Side-chain swaps in a nanobody against an Ancylostoma protein

The target is an endonuclease/exonuclease/phosphatase domain-containing protein from Ancylostoma, possibly a single domain of it.

Target sequence: MMTICTFNARTLASEASIEDLMVQARKIRYDVIGLTETRRHRPLNATFDTGEELFLGTCDSRGVGGVGVLVNTNLAMNIDSFEQLTTRIGRLRLRRCGSMLFLTVFVA

Starting nanobody, numbered sequentially along the chain: QVQLQESGGGLVQAGGSLRVSCAASGRTSSRDSYAWFRQAPGKEREFLAAMNYRGRASYGDSVRGRFTISRDYAKNSVDLQLDGLRPEDTAVYYCAAYSGRYSTTNEEYYDYWGQGTQVTVSS

Modelled complex:
């Protein structure tokens, strides 16, 4: 069973806000957290020391929107891709080990 | 005030291997994250591999399975083993560092850069 959560971040534009996200994420059980309202002008693909993978897209020129995903360590090796389709929609594709199947998760 | 010095570049035939090394000196920190990038003429700089301060490695898609990053904390060096080299791997290879708790593929986050070492792969 895969646990997928969503979280309106209100902003992930600063290192402090990213650290706050990680503190809160560690308090819950999750496999994937979809993130909305990230409000970053530059994308970020990050790997944490504990193995989580964070993908943050960009907001528009007015600082509105932005989506991302946080993938827990247990699924990091299953990540195929993350793509920001719009400032409000993201797509995460996951591969299963030993399978030709992909799981697609949309964030909105 | 971190200084990075790459070495180990050179000419190698397709299918061959090469090891490039990045020596870090100055006011380094055990919390620094290191990465390797490359840039071919006329192309944007491309992320290859990174290693965070706890030794977790990550790799770009184009090099996954062929390149291996390793870190020697005692020597403050970060090496990239290049296996299965192809002519399209020809580029200047750069070492980069920043003080952060996660590694990243995004070059703008790295504060310190080496001068680069040329790797040329002939067919």
């Amino acid at each position: 069973m895969m646990t997928i959560c969503t979280f309106n971040a209100r902003t992930l534009a600063s290192e402090a806000s990213i650290e706050d996200l990680m503190v809160q994420a560690r308090k819950i059980r999750y496999d994937v957290i979809g993130l909305t309202e990230t409000r970053r002008h530059r994308p970020l693909n990050a790997t944490f020391d504990t193995g989580e993978e964070l993908f943050l897209g960009t907001c528009d020129s007015r600082g509105v929107g932005g989506v991302g995903v946080l993938v827990n360590t247990n699924l990091a090796m299953n990540i195929d891709s993350f793509e920001q389709l719009t400032t409000r929609i993201g797509r995460l594709r996951l591969r299963r080990c030993g399978s030709m199947l992909f799981l697609t998760v949309f964030v909105a | 005030q971190v200084q990075l010095q790459e070495s180990g570049g050179g000419l190698v035939q397709a299918g061959g291997s090469l090891r490039v090394s990045c020596a870090a000196s100055g006011r380094t920190s055990s919390r620094d994250s290191y990465a390797w990038f490359r840039q071919a003429p006329g192309k944007e700089r491309e992320f290859l591999a990174a290693m965070n301060y706890r030794g977790r490695a990550s790799y770009g898609d184009s090099v996954r399975g062929r390149f291996t990053i390793s870190r020697d904390y005692a020597k403050n060096s970060v090496d990239l083993q290049l296996d299965g080299l192809r002519p399209e791997d020809t580029a200047v290879y750069y070492c980069a560092a920043y003080s952060g708790r996660y590694s990243t593929t995004n070059e703008e986050y790295y504060d310190y850069w080496g001068q680069g070492t040329q790797v040329t792969v002939s067919s």

All structures and effects described here come from a prediction model and may not match what happens in real binding.

The first mutant puts glycine in place of the nanobody's Arg56, in the CDR2 loop, and methionine in place of Tyr102, in CDR3. Arg56 rests against target Gly51, while Tyr102 hydrogen-bonds to target Glu15 and lies against it, Leu44, Ala46 and Phe48. The mutant ranks far worse than the parent sequence, here the starting design. The model finds no reliable way to dock it, so either swap could be responsible.

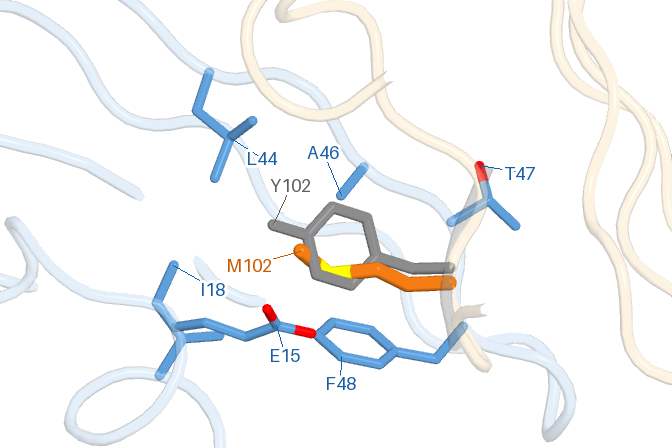
Methionine in place of Tyr102 near target Glu15, Leu44, Ala46 and Phe48, with the old side chain gray, the new one orange and target residues blue. In every panel, a dashed line is a polar contact in that particular model; the text follows the consensus of the predictions, so the two can differ.

Next come lysine in place of Arg54, which touches target Asp49 from CDR2, and tryptophan in place of Glu108, which touches target Arg42 from CDR3. The pair is expected to help and is kept in the parent sequence. Lys54 forms a salt bridge with Asp49. Trp108 covers Arg42 and Pro43 and hydrogen-bonds to the proline's backbone. A broad indole ring suits both the flat face of a proline and the long stem of an arginine, but either swap may supply the gain.

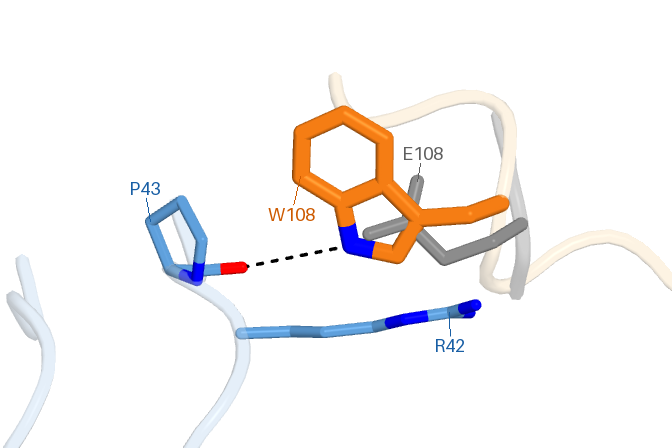
Tryptophan in place of Glu108 beside target Arg42 and Pro43.

Asparagine now goes in place of Arg56, and glutamine in place of Trp108. In this parent sequence, Arg56 hydrogen-bonds to the target's Asp49 backbone and touches Asp49 and Gly51, while Trp108 sits over Arg42 and Pro43. Binding is predicted to weaken sharply, and no dependable complex emerges. Both replacements are smaller, so lost reach and surface may be to blame.

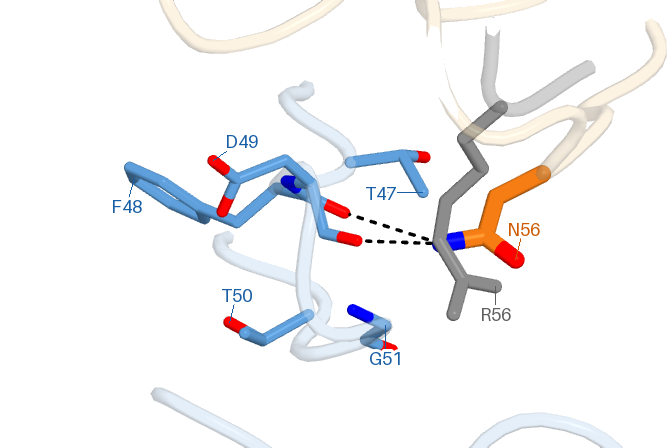
Asparagine in place of Arg56 near target Asp49 and Gly51.

Another mutant has lysine in place of Thr105 and threonine in place of Asn106, both in CDR3. Thr105 pairs backbone to backbone with target Asn45. Asn106 hydrogen-bonds to the Asn45 backbone too and leans on target Leu44. These swaps are expected to hurt badly. The model cannot place the mutant with confidence, leaving the cause open.

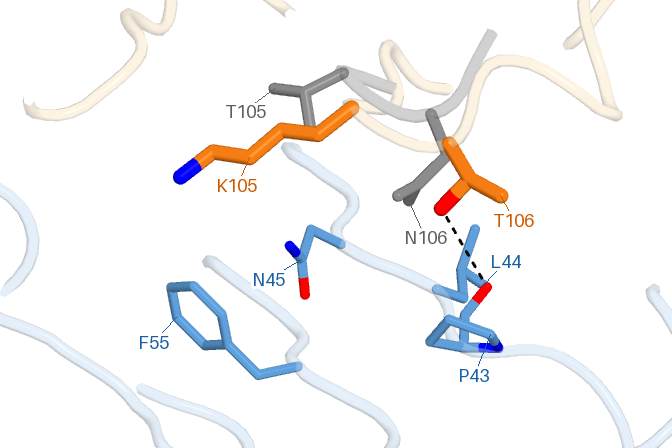
Lysine in place of Thr105 and threonine in place of Asn106 near target Pro43, Leu44 and Asn45.

Two CDR3 rings are exchanged next, with threonine in place of Tyr102 and arginine in place of Tyr109. Tyr102 spans the target patch around Glu15 and Phe48. Tyr109 touches target Leu44 and hydrogen-bonds to Arg40 and the backbone of Arg42 and Pro43. Affinity is expected to fall steeply, again without a trustworthy pose. Losing the rings, or bringing positive charge toward the target's arginines, could explain it.

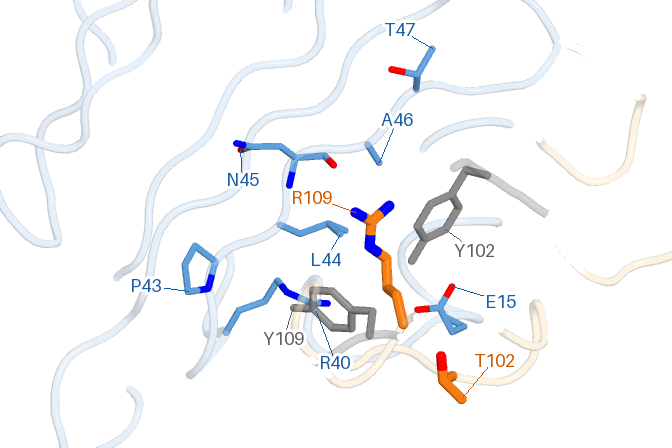
Threonine in place of Tyr102 and arginine in place of Tyr109, laid onto the parent's pose near target Glu15, Arg40 and Leu44.

The following mutant has glycine in place of Asn52, a CDR2 residue that presses against target Asp49. It ranks far better and becomes the parent sequence. Gly52 itself hardly reaches the aspartate, but the backbones of the nanobody's Tyr53, Lys54 and Gly55 now hydrogen-bond to it. Removing the side chain probably lets the loop close around the carboxylate. A run of backbone NH groups is a common way for proteins to cradle a negative charge.

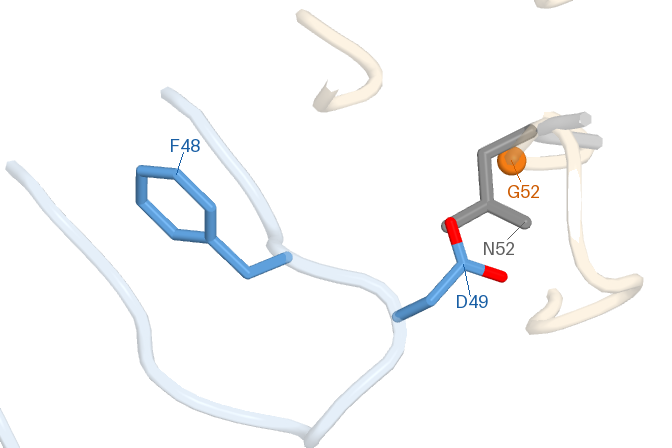
Glycine in place of Asn52 beside target Phe48 and Asp49.

Leucine in place of Tyr53 is paired with histidine in place of Arg101. Tyr53 bonds to target Asp49 through its backbone, and Arg101, in CDR3, makes a salt bridge with Glu19 on a target helix. The combination is predicted to weaken binding. Leu53 keeps its backbone bond, but the nanobody's Gly55 and Arg56 lose theirs to Asp49. His101, shorter and mostly uncharged, only grazes Glu19 and Phase48's ring. The loss could come from either loop.

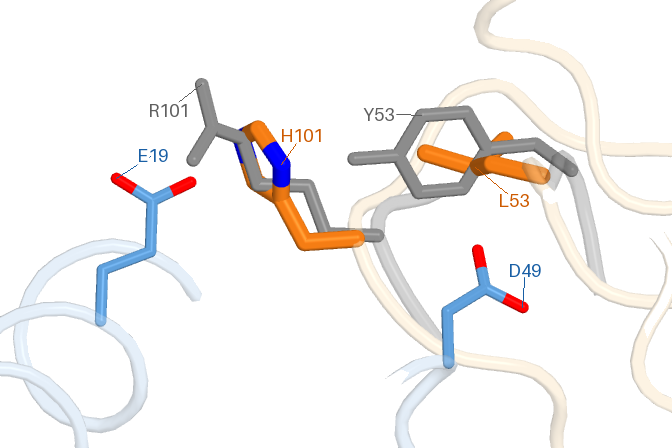
Leucine in place of Tyr53 and histidine in place of Arg101, with target Glu19 and Asp49.

Threonine in place of Asn106 is tried again, now with methionine in place of Trp108. Between them, the old residues cover target Arg42 to Asn45 and hydrogen-bond to the backbone there. This mutant ranks much worse. Thr106 only brushes the target, and Met108 retains Arg42 but gives up Pro43. Neither reproduces the old hydrogen bonds, which suggests that this stretch needs well-placed donors as well as a matching surface.

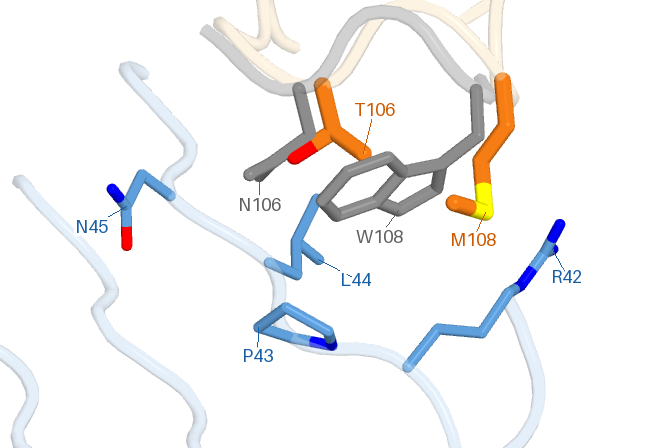
Threonine in place of Asn106 and methionine in place of Trp108 along target Arg42 to Asn45.

A single swap puts tyrosine in place of Asn106, the residue that touches target Leu44 and bonds to the Asn45 backbone. It is expected to reduce affinity. The ring lies against Pro43, Leu44 and Asn45, but the asparagine's hydrogen bond disappears, along with those from nanobody Thr105 to Asn45 and Trp108 to Pro43. Asn106 seems to keep its neighbors aligned with the target, a job that added bulk does not do.

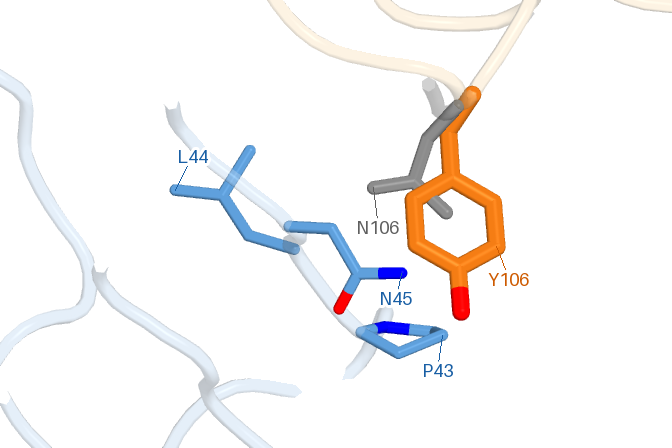
Tyrosine in place of Asn106 beside target Pro43, Leu44 and Asn45.

Serine in place of Arg56 is also tested alone. The arginine touches target Asp49 and Gly51, bonds to Asp49 through its own backbone, and also bonds to the aspartate's backbone. A large loss of affinity is predicted. Ser56 still touches and hydrogen-bonds to Asp49, but no longer reaches its backbone or Gly51. Arginine's length and positive charge probably suit this acidic loop, though the contacts alone hardly explain so large a drop.

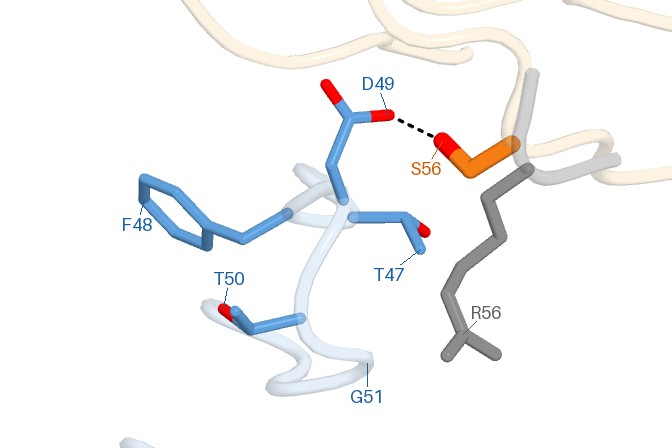
Serine in place of Arg56 near target Asp49 and Gly51.

The next mutant carries glycine in place of Tyr102 and glutamate in place of Asn106. The tyrosine touches target Glu15, Leu44, Ala46 and Phe48, and the asparagine holds Leu44 and Asn45. The changes are expected to hurt severely, and the model settles on no convincing complex. Two CDR3 footholds are altered at once, so their effects cannot be separated.

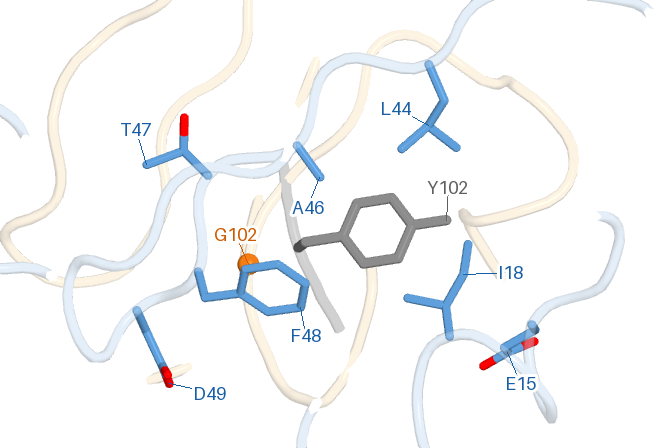
Glycine in place of Tyr102 near target Glu15, Leu44, Ala46 and Phe48.

The same positions then take close chemical relatives: phenylalanine in place of Tyr102, which hydrogen-bonds to target Glu15, and aspartate in place of Asn106, which bonds to the Asn45 backbone. The result ranks far worse. Phe102 covers the old patch and adds target Ile18, but has no hydroxyl for Glu15. Asp106 barely meets the target, and nanobody Trp108 comes off Pro43. Similar shapes apparently do not suffice when both side chains lose their hydrogen-bond donors.

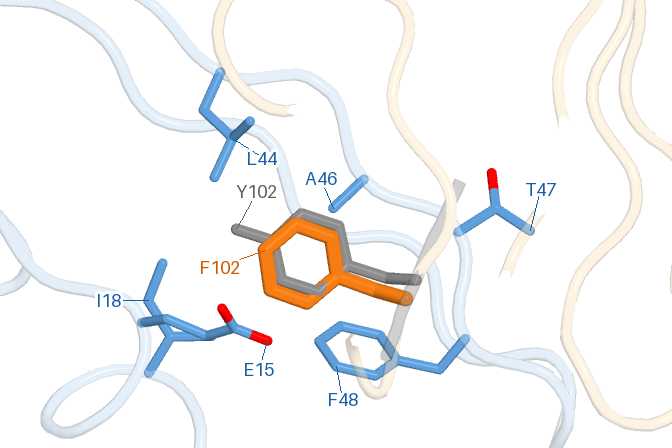
Phenylalanine in place of Tyr102 among target Glu15, Ile18, Leu44, Ala46 and Phe48.

Elsewhere in CDR3, lysine goes in place of Tyr98 and histidine in place of Ser103. Tyr98 has no lasting contact with the target. Ser103 pairs backbone to backbone with target Thr47 and also bonds to that backbone through its side chain. These swaps are predicted to strengthen binding, and both join the parent sequence. His103 keeps the backbone pairing and rests against Thr47, which gains a hydrogen bond from nanobody Ser58. Lys98 makes no steady contact. A closer fit around Thr47 is the visible explanation, though an indirect effect of the lysine remains possible.

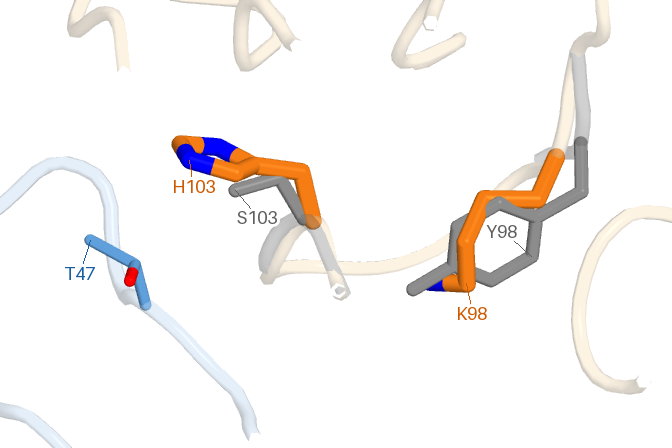
Lysine in place of Tyr98 and histidine in place of Ser103, with target Thr47.

Glycine in place of Asn106 removes the side chain that meets target Leu44 and Asn45. This is expected to hurt. Gly106 makes no lasting contact, and the nanobody again loses the bonds from Thr105 to Asn45 and Trp108 to Pro43. Since a large ring and no side chain at all cost the same bonds, asparagine's particular geometry is probably what matters.

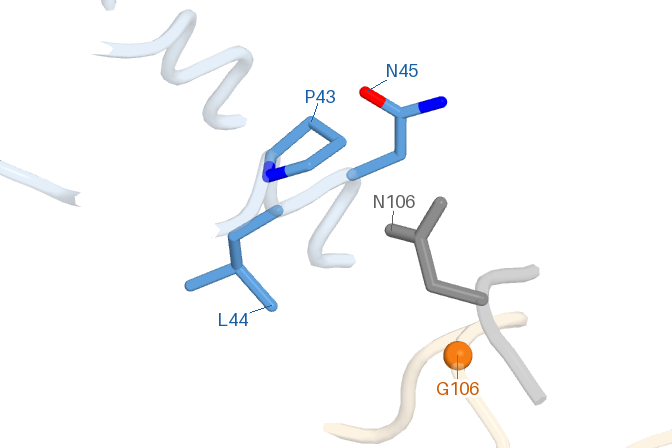
Glycine in place of Asn106 beside target Pro43, Leu44 and Asn45.

Tryptophan in place of Tyr102 comes with leucine in place of Asn106. Both old residues touch target Leu44, and they bond to Glu15 and Asn45 respectively. The mutant ranks worse. Trp102 reaches target Ile18 but loses Leu44 and the bond to Glu15, while Leu106 touches only Leu44. Nanobody Lys98 gains a salt bridge with Glu15, and Thr104 and Thr105 make new bonds to Asn45. These apparently fail to make up for the losses, which include Thr105's backbone pairing and the bonds from Ser58 to target Thr47 and Trp108 to target Pro43.

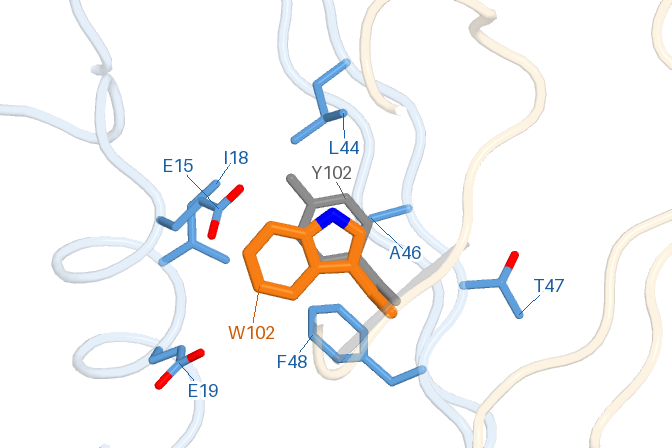
Tryptophan in place of Tyr102 among target Glu15, Ile18, Ala46 and Phe48.

Alanine in place of Tyr102 is made alone, trimming the side chain that spans target Glu15, Leu44, Ala46 and Phe48. It is expected to reduce affinity greatly. Ala102 touches only Phe48, although nanobody Tyr109 now leans on target Arg40. This swap isolates the importance of position 102. Tyrosine probably fits because its ring covers a hydrophobic patch while its hydroxyl reaches the acid at the edge.

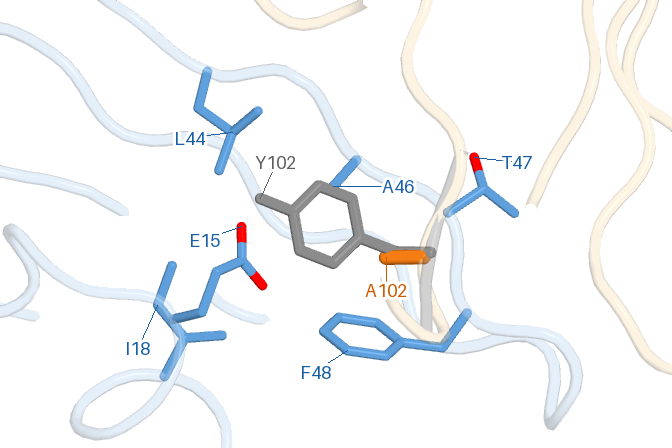
Alanine in place of Tyr102 near target Glu15, Leu44, Ala46 and Phe48.

Back in CDR2, glutamate goes in place of Gly52, which only skims target Asp49. Predicted binding is much weaker. Glu52 presses on Asp49, and nanobody Tyr53 and Lys54 lose their backbone bonds to it, while Arg101 gains a backbone pairing there. As with the original asparagine, a side chain appears to obstruct the cradle, and this one also sets negative charge against negative charge.

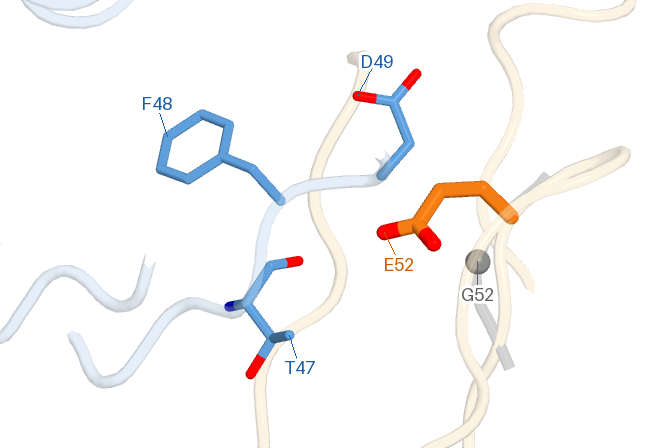
Glutamate in place of Gly52 beside target Thr47, Phe48 and Asp49.

Leucine in place of Arg56 is combined with alanine in place of Tyr109. Arg56 now touches target Thr47, Asp49 and Gly51 and bonds to the backbone of Phe48 and Asp49. Tyr109 bonds to target Arg40, Arg42 and Pro43 and rests on Pro43 and Leu44. The pair is expected to hurt. Leu56 touches only Thr47, Ala109 has no steady contact, and nanobody residues 53 to 55 lose their backbone bonds to Asp49. New contacts from Arg101 to target Asp49 and Trp108 to target Leu44 do not seem to compensate. The contacts do not explain why this costs less than serine at position 56 alone.

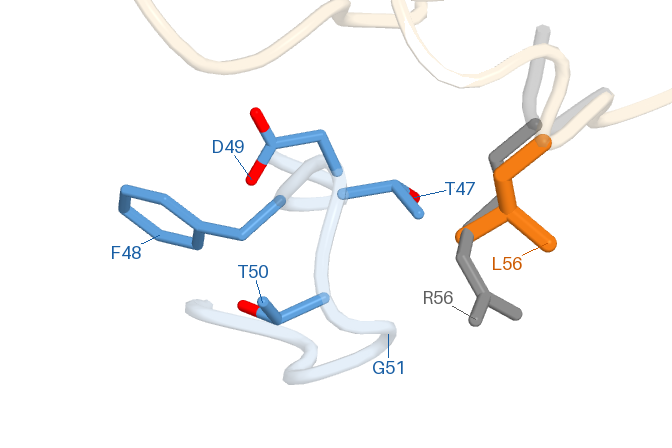
Leucine in place of Arg56 near target Thr47, Phe48, Asp49 and Gly51.

The best design overall is the parent sequence carrying Gly52, Lys54, Lys98, His103 and Trp108. It ranks far better than the starting nanobody, and its interface is predicted with confidence.

Final sequence: QVQLQESGGGLVQAGGSLRVSCAASGRTSSRDSYAWFRQAPGKEREFLAAMGYKGRASYGDSVRGRFTISRDYAKNSVDLQLDGLRPEDTAVYYCAAKSGRYHTTNEWYYDYWGQGTQVTVSS

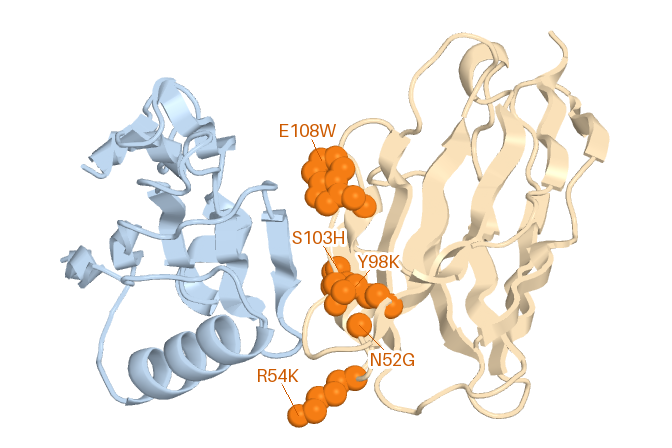
The final complex, with the target pale blue, the nanobody pale orange and the side chains that differ from the start as orange spheres.

Against this target, the predictions favor a CDR2 loop that wraps Asp49 in backbone hydrogen bonds from nanobody positions 53 to 56. That calls for glycine at 52 to leave room and a long, positively charged arginine at 56. In CDR3, they favor tyrosine at 102, covering target Leu44, Ala46 and Phe48 while bonding to Glu15, and asparagine at 106, which appears to keep the loop aligned along target Pro43 to Asn45.

Other preferences are less certain because they rest on paired swaps. These are lysine at 54 beside target Asp49, arginine at 101 for Glu19, histidine at 103 against Thr47, tryptophan at 108 over Arg42 and Pro43, and tyrosine at 109 reaching Arg40. Lys98 is carried along with no clear role.

The predictions argue against a side chain at nanobody position 52, especially an acidic one, against shortening Arg56 or Tyr102, and against replacing Asn106 with something either larger or smaller. Extra surface contact is not expected to pay when it costs hydrogen bonds to the target's exposed backbone.